Ranking minibinder variants against a single-stranded DNA binding protein

The target is a single-stranded DNA binding protein from Chaetoceros.

Target sequence: MNYTNFLIRVISQPERSIFNVNNEDIIYAEFIAKFYQYRNNAYTLCKIKVWGNLAYDVLRYYNKNDFLMVEGSLSTENSTFEKLDINTSINITASKIYPFALMKKTK

Starting binder sequence: HKELELKENEKEIAEIQKKVNAEDFKSPKEFLETAREFFSYVNKVVKILEDNFGYSEKELDKVHDKYFKFMGEKMYILERLKSQ

Computed backbone of the complex, before any changes:
């Protein structure tokens, strides 16, 4: 199980999403993020998924360009990030988020 | 006034970079708080550049990526501290 810490920058505004299982709708948050691949001196795009009460915090408080530490599990799936033309997506299911700095909203 | 504020924030970033490069941390908590402070100053720099120096989104992304790369390369320090 690939469970570790990821330094990420939020690339897309977090959005509410719905997962239906066993006739139940489960609300989660998801957003696109960069994490740095130090071996390649390059960024990898990933989708961050957040469940439960943490999803509320994400939807309420986090914005594009925020810097976060995400503790979670990494997986892959076959999908395309439409905006960025990527054939395989990396998913991280976050269990903990430590916000390094939140962009303060100003007028 | 904003030129001085920019220079002051950039100086704070440089001081944190020195600490991170020296790996002078006692705990995972100290590292995380230092990284939070680092990115807080980065956000201030980015804001000043956008609002007062007319940086484009593309130019701001390069500034973000520069600082993000620095801290990303140092995340092994956190994992080492957690292993102690």
């Amino acid at each position: 199980m690939n469970y570790t810490n990821f330094l990420i920058r939020v690339i897309s505004q977090p959005e509410r999403s719905i997962f239906n299982v066993n006739n139940e709708d489960i609300i989660y948050a998801e957003f696109i993020a960069k994490f740095y691949q130090y071996r390649n001196n390059a960024y990898t795009l990933c989708k961050i998924k957040v469940w439960g009460n943490l999803a509320y915090d994400v939807l309420r408080y986090y914005n594009k360009n925020d810097f976060l530490m995400v503790e979670g599990s990494l997986s892959t799936e076959n999908s395309t990030f439409e905006k960025l033309d990527i054939n395989t997506s990396i998913n991280i299911t976050a269990s903990k988020i430590y916000p390094f700095a939140l962009m303060k909203k100003t007028k | 006034h904003k030129e001085l504020e920019l220079k002051e924030n950039e100086k704070e970033i440089a001081e944190i970079q020195k600490k991170v490069n020296a790996e002078d941390f006692k705990s995972p908590k100290e590292f995380l708080e230092t990284a939070r402070e680092f990115f807080s100053y980065v956000n201030k720099v980015v804001k000043i550049l956008e609002d007062n120096f007319g940086y484009s989104e593309k130019e701001l992304d390069k500034v973000h990526d520069k600082y993000f790369k620095f801290m990303g390369e140092k995340m092994y320090i956190l994992e080492r501290l957690k292993s102690q």

All structures and binding outcomes here are computed predictions, not measurements.

Q: What does D to W at position 65, in the binder's third helix, do?

A: The mutation is computed to be unfavorable, so the starting design remains the current lead. Binder D65 forms salt bridges with target R9 and K34, and both rests against target Y43 and makes a backbone hydrogen bond with it. The variant has no reliable predicted placement, plausibly because a bulky, uncharged ring cannot pair with the two positive side chains.

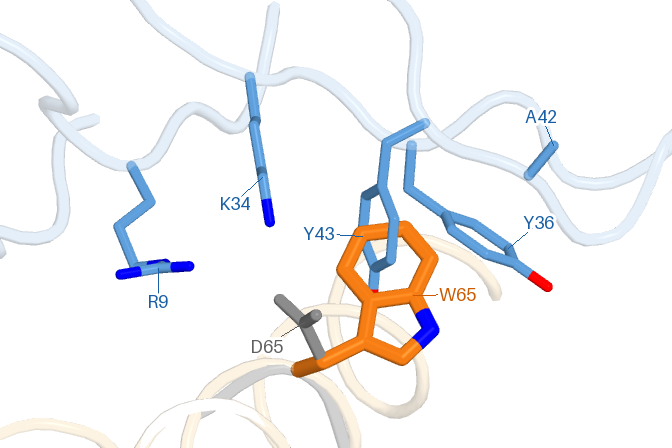
D to W at position 65, overlaid on the earlier pose, with the old side chain gray, the new one orange, and target residues including R9, K34 and Y43 blue. The close-ups each come from a single predicted structure, whose polar contacts are dashed; the text follows the consensus of the predictions, so the two can differ.

Q: How does F to M at position 39, in the second helix, compare?

A: It is predicted to be neutral and is not kept. Like F39, the methionine touches target L7 and F67, but it trades target F100 for L68 and M69. Binder L32, A35 and R36 also leave F100, while binder F38 reaches target F67, so gains and losses may cancel.

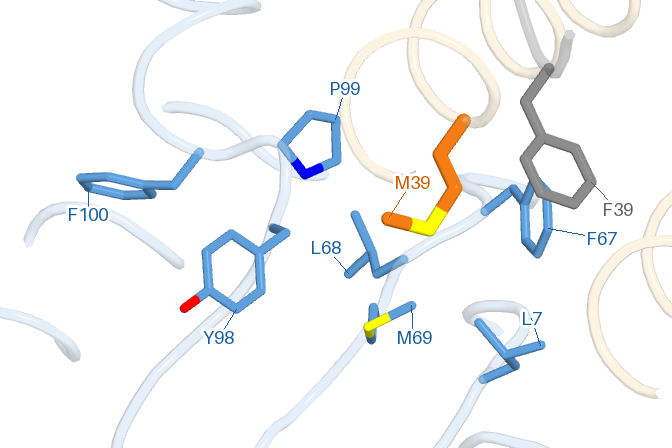
F to M at position 39, with target L7, F67, M69 and F100.

Q: What about D to F at position 65 together with M to W at position 75?

A: The pair ranks lower, and its binding geometry is uncertain. It removes the charge on binder D65 and enlarges M75, which lies against target L7. Lost salt bridges would fit the first step, but either mutation could be responsible.

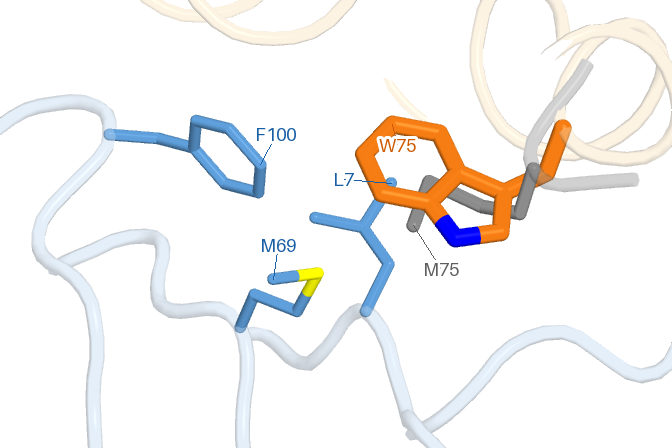
M to W at position 75, with target L7, M69 and F100.

Q: What follows from R to D at position 36 plus D to M at position 65?

A: Computed binding goes up, and both mutations enter the current lead. Binder R36 lies against target Y98 and F100, whereas D36 keeps F100 and hydrogen bonds to the backbone of target A101. Binder M65 retains the links to target Y43 but replaces the salt bridges to R9 and K34 with simple packing. Elsewhere, binder M75 gains target N5 and binder N43 loses target M103. This step alone cannot divide the credit.

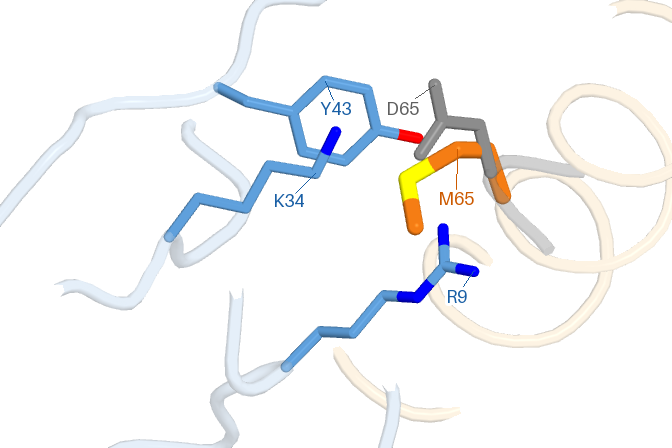
D to M at position 65, with target R9, K34 and Y43.

Q: How does F to L at position 68, in the third helix, fare?

A: It is predicted to be beneficial and joins the current lead. The leucine keeps target L7, I8 and F67 while giving up the ring's contacts with R9, F35 and Y43. Binder V42 now meets target F67, binder H64 meets target N65, and binder E57 forms a salt bridge with target K64, although binder M75 and L78 lose target N5. A smaller hydrophobic side chain may let the helices settle better against the target's strands.

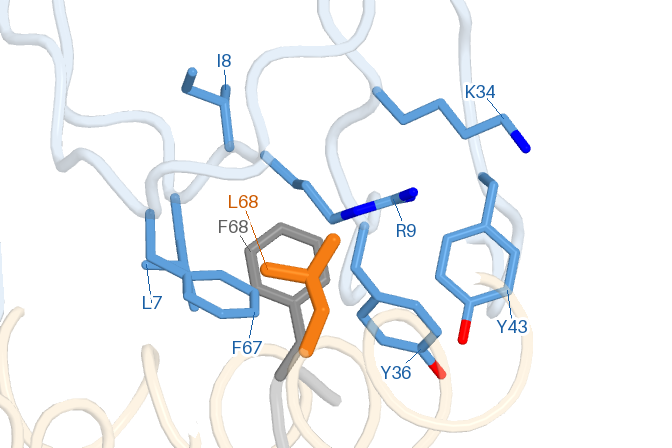
F to L at position 68, with target L7, I8, Y43 and F67.

Q: What happens with D to F at position 36?

A: Computed binding goes down sharply. The ring contacts target P99, F100 and M103 but cannot make the aspartate's hydrogen bond to the target A101 backbone, and binder L32 loses target F100. The added packing seems a poor substitute for those interactions.

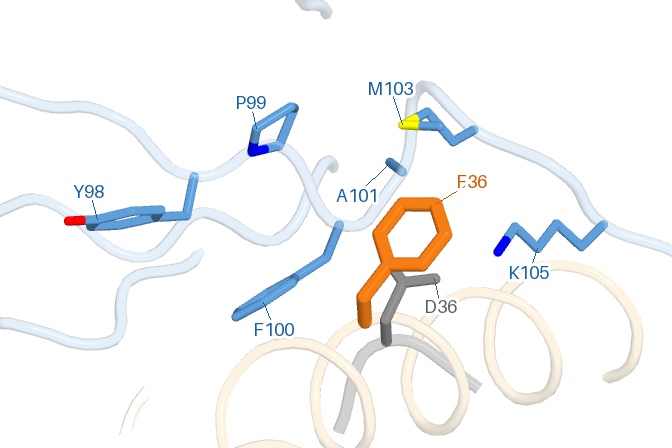
D to F at position 36, with target P99, F100, A101 and M103.

Q: And L to W at position 68?

A: This is predicted to be severely damaging, and no dependable complex emerges. Binder L68 fits against target L7, I8 and F67, where tryptophan is probably too large, consistent with leucine outranking phenylalanine.

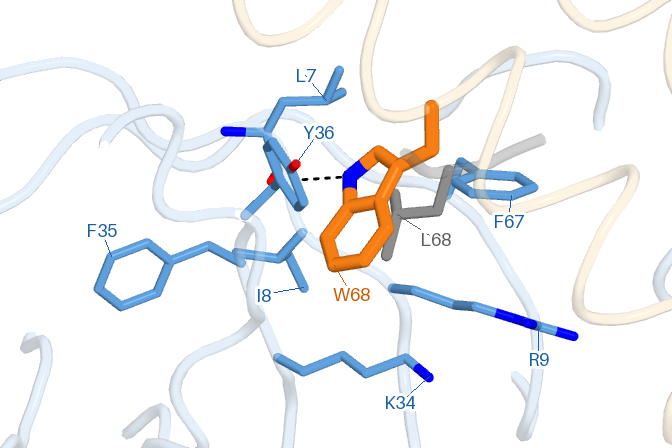
L to W at position 68, with target L7, I8 and F67.

Q: What does L to D at position 68 do?

A: The variant ranks far lower. The aspartate keeps target F67, touches Y36 and hydrogen bonds to Y43, but leaves L7 and I8. Binder M65 also loses target K34 and its backbone hydrogen bond with Y43. The site appears to need hydrophobic character as well as modest size.

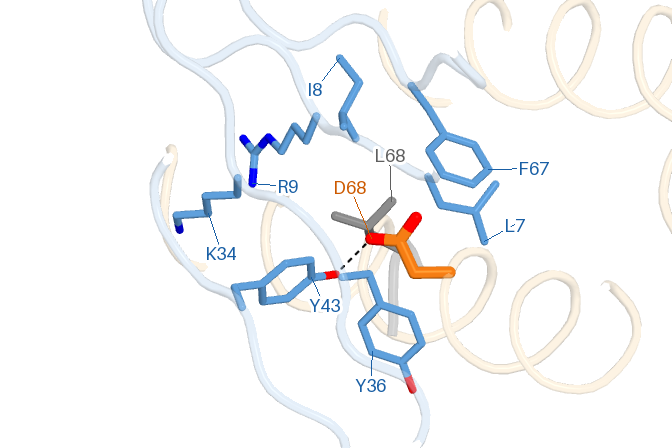
L to D at position 68, with target L7, I8, Y36, Y43 and F67.

Q: What is the effect of F to Y at position 39?

A: It is computed to be strongly unfavorable, with no trustworthy placement of the binder. F39 sits among target L7, F67 and F100, and a hydroxyl added there might be buried without a hydrogen bond partner.

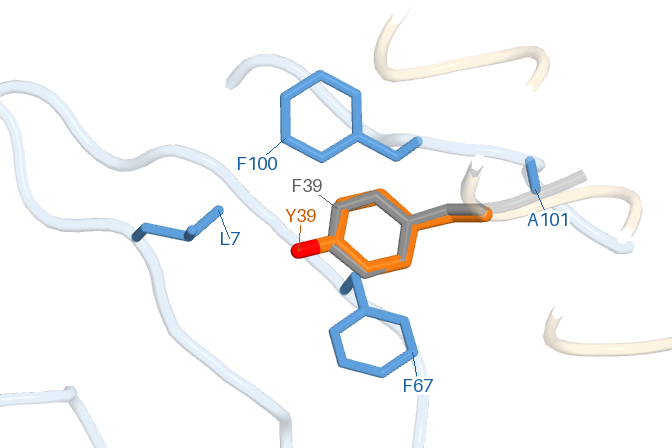
F to Y at position 39, with target L7, F67 and F100.

Q: How do D to Q at position 61 and E to I at position 73 fare together?

A: They are predicted to be highly deleterious, and the docking becomes uncertain. Two acids leave the binder's third helix: D61, which forms a salt bridge with target R9, and E73, which rests on target Y36. The lost charge pair is a plausible cause, but the effects are not separated.

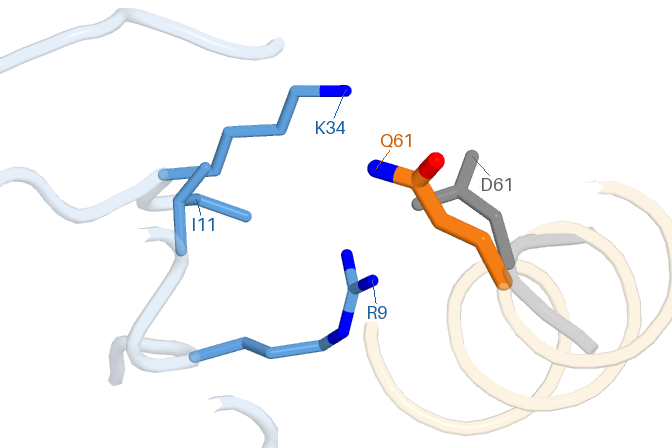
D to Q at position 61, overlaid on the earlier pose, with target R9, I11 and K34.

Q: What about H to N at position 64?

A: The mutation is predicted to be tolerated, with about the same rank, and H64 stays. Asparagine preserves the contacts with target R9 and F67 and drops the one with target N65, which suggests that this last contact contributes little.

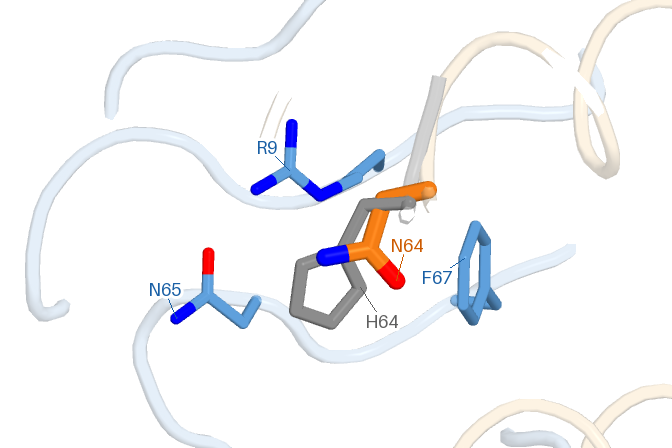
H to N at position 64, with target R9, N65 and F67.

Q: What comes of F to L at position 39 combined with L to Y at position 68?

A: Computed binding goes down steeply, and the binder cannot be placed with confidence. Both original side chains touch target L7 and F67. Shrinking one while making the other larger and more polar may spoil their shared fit, though neither mutation can be singled out.

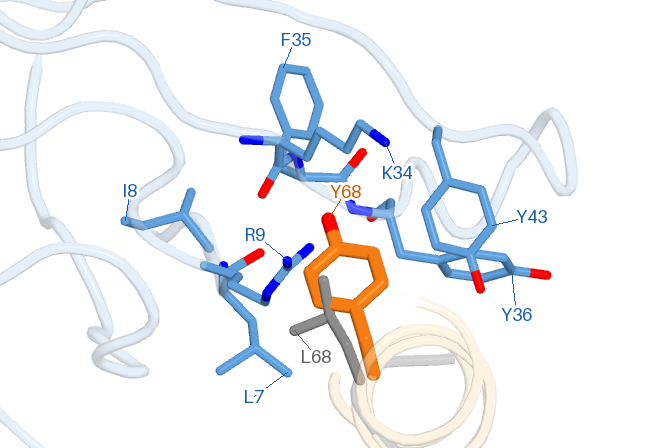
L to Y at position 68, overlaid on the earlier pose, with target L7, I8 and Y43.

Q: How does L to A at position 32, in the second helix, compare?

A: It ranks far lower and yields no reliable arrangement of the two proteins. Binder L32 covers target M69, Y98 and F100, a hydrophobic patch that alanine is probably too short to span.

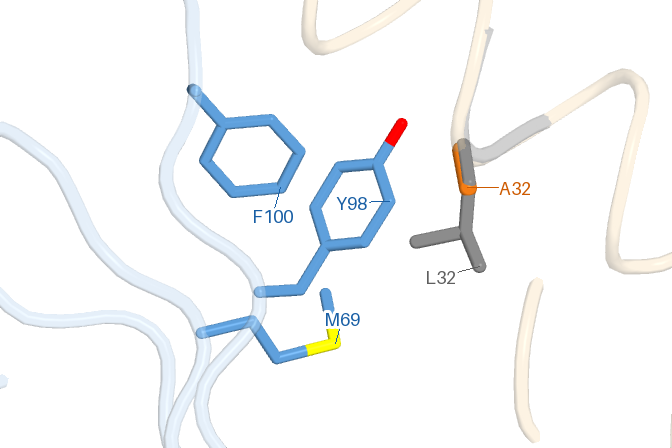
L to A at position 32, overlaid on the earlier pose, with target M69, Y98 and F100.

Q: What happens with D to Y at position 61?

A: This is predicted to be very damaging, and the binding mode is unresolved. Tyrosine cannot reproduce the salt bridge between binder D61 and target R9. Both variants lacking this acid fall far behind, suggesting that its charge matters, although bulk may also count here.

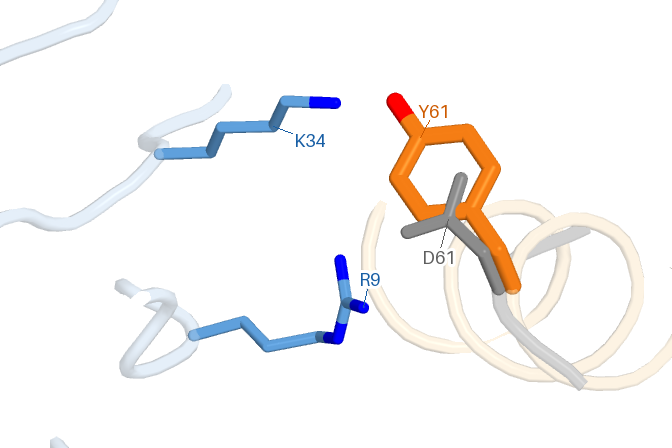
D to Y at position 61, overlaid on the earlier pose, with target R9 and K34.

Q: What does M to D at position 65 do?

A: It is predicted to be strongly advantageous and gives a new current lead. Packing against target R9 and K34 turns back into salt bridges, and the Y43 contacts persist. Binder L68 also gains target K34, while binder M75 and K82 reach target N5. A negative charge appears to suit this basic patch better than any hydrophobic residue tried. By inference, the earlier gain from changing positions 36 and 65 came despite the methionine.

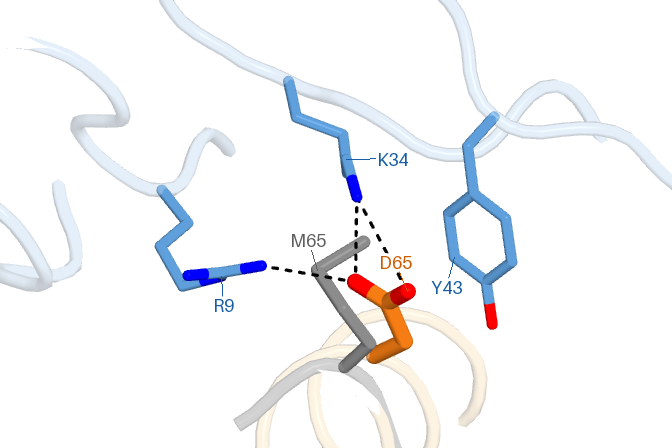
M to D at position 65, with target R9, K34 and Y43.

Q: And M to I at position 71, in the third helix?

A: Computed binding is essentially unchanged, so M71 stays. Either side chain touches target L7, and an extra contact between binder L68 and target F35 brings no evident benefit.

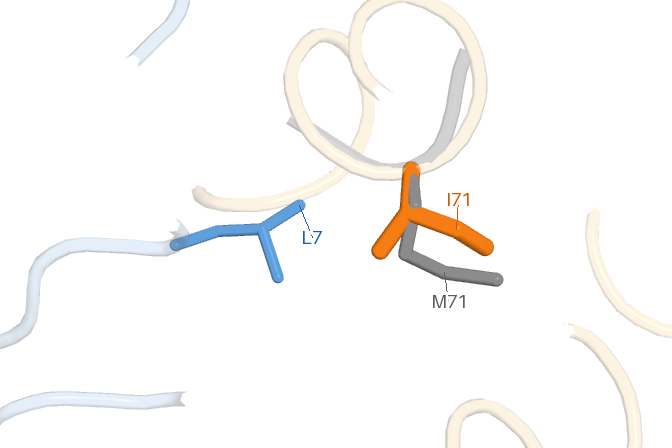
M to I at position 71, with target L7.

Q: How does L to W at position 78 fare?

A: It is predicted to be neutral and is not adopted. Tryptophan keeps the leucine's contacts with target N5 and M69, adds Y98 and hydrogen bonds to N5. Binder E79 gains a hydrogen bond to N5 as binder K82 loses one, and binder D36 leaves target F100. These exchanges may balance out.

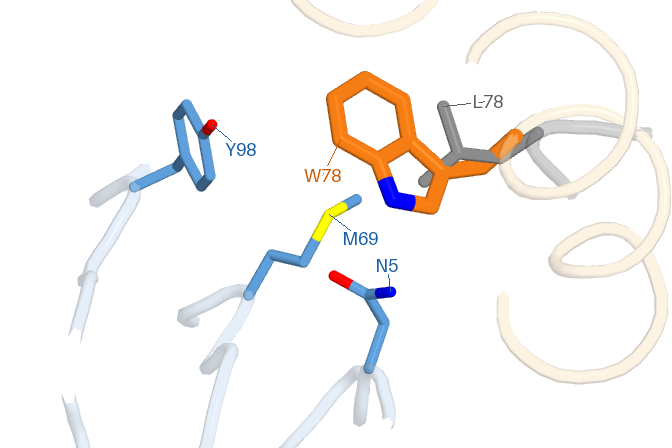
L to W at position 78, with target N5, M69 and Y98.

Q: What is the effect of K to L at position 82?

A: The variant ranks about the same, and K82 stays. The lysine hydrogen bonds to target N5 and forms a salt bridge with target E71, while leucine only grazes N5. These polar links near the binder's end seem to add little, perhaps because water competes for them.

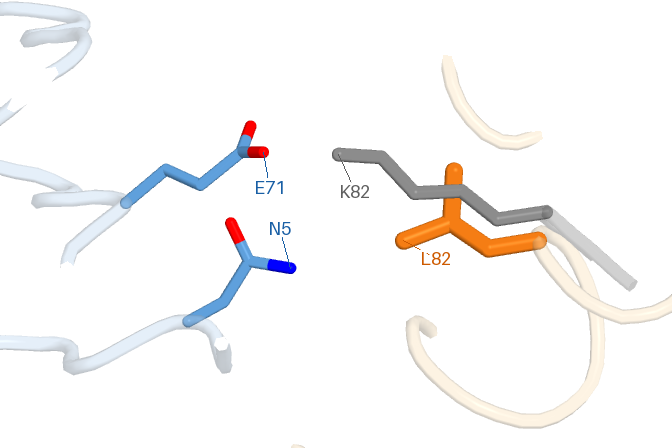
K to L at position 82, with target N5 and E71.

Q: What about F to W at position 39?

A: It is computed to be highly unfavorable. Tryptophan touches the same target residues, L7, F67 and F100, so its own contacts do not explain the drop. However, binder V42, L68 and M75 lose target F67, I8 and N5, respectively, which suggests that the larger ring props the interface apart.

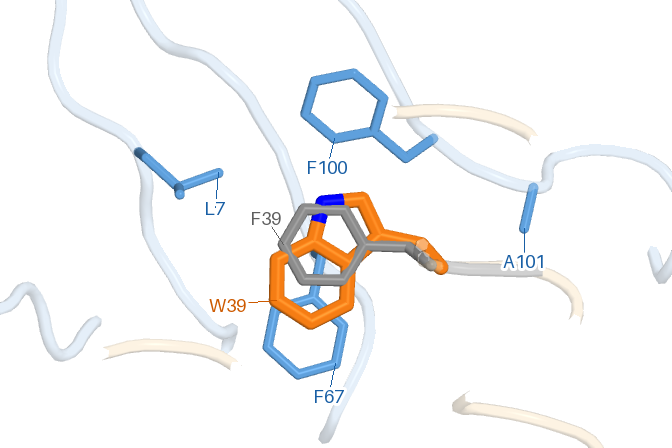
F to W at position 39, with target L7, F67 and F100.

The best design overall carries R to D at position 36 and F to L at position 68, with the original D65 restored. It ranks far higher than the start, and its interface is predicted with confidence.

Final binder sequence: HKELELKENEKEIAEIQKKVNAEDFKSPKEFLETADEFFSYVNKVVKILEDNFGYSEKELDKVHDKYLKFMGEKMYILERLKSQ

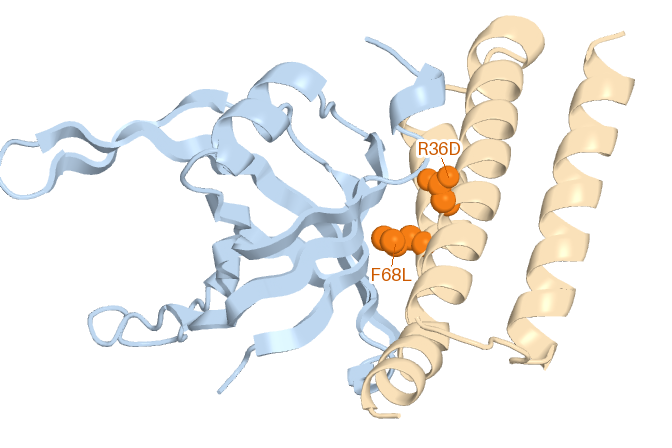
The final complex, with the target pale blue, the binder pale orange, and side chains that differ from the start as orange spheres.

The predictions favor closely fitted hydrophobic side chains over target L7, F67 and F100. On the binder, that means leucine at 32, leucine at 68, and phenylalanine or methionine at 39. They also favor acids beside this core: D61 facing target R9, D65 facing target R9 and K34, and D36 hydrogen bonding to the target A101 backbone. Binder positions 64, 71, 78 and 82 each tolerate the one alternative tried, without gain.

The predictions argue against alanine at binder position 32, phenylalanine at 36, tyrosine or tryptophan at 39, an aromatic ring or aspartate at 68, and removing the acids at 61 or 65. On this target, matching size and charge appears to matter more than adding contacts.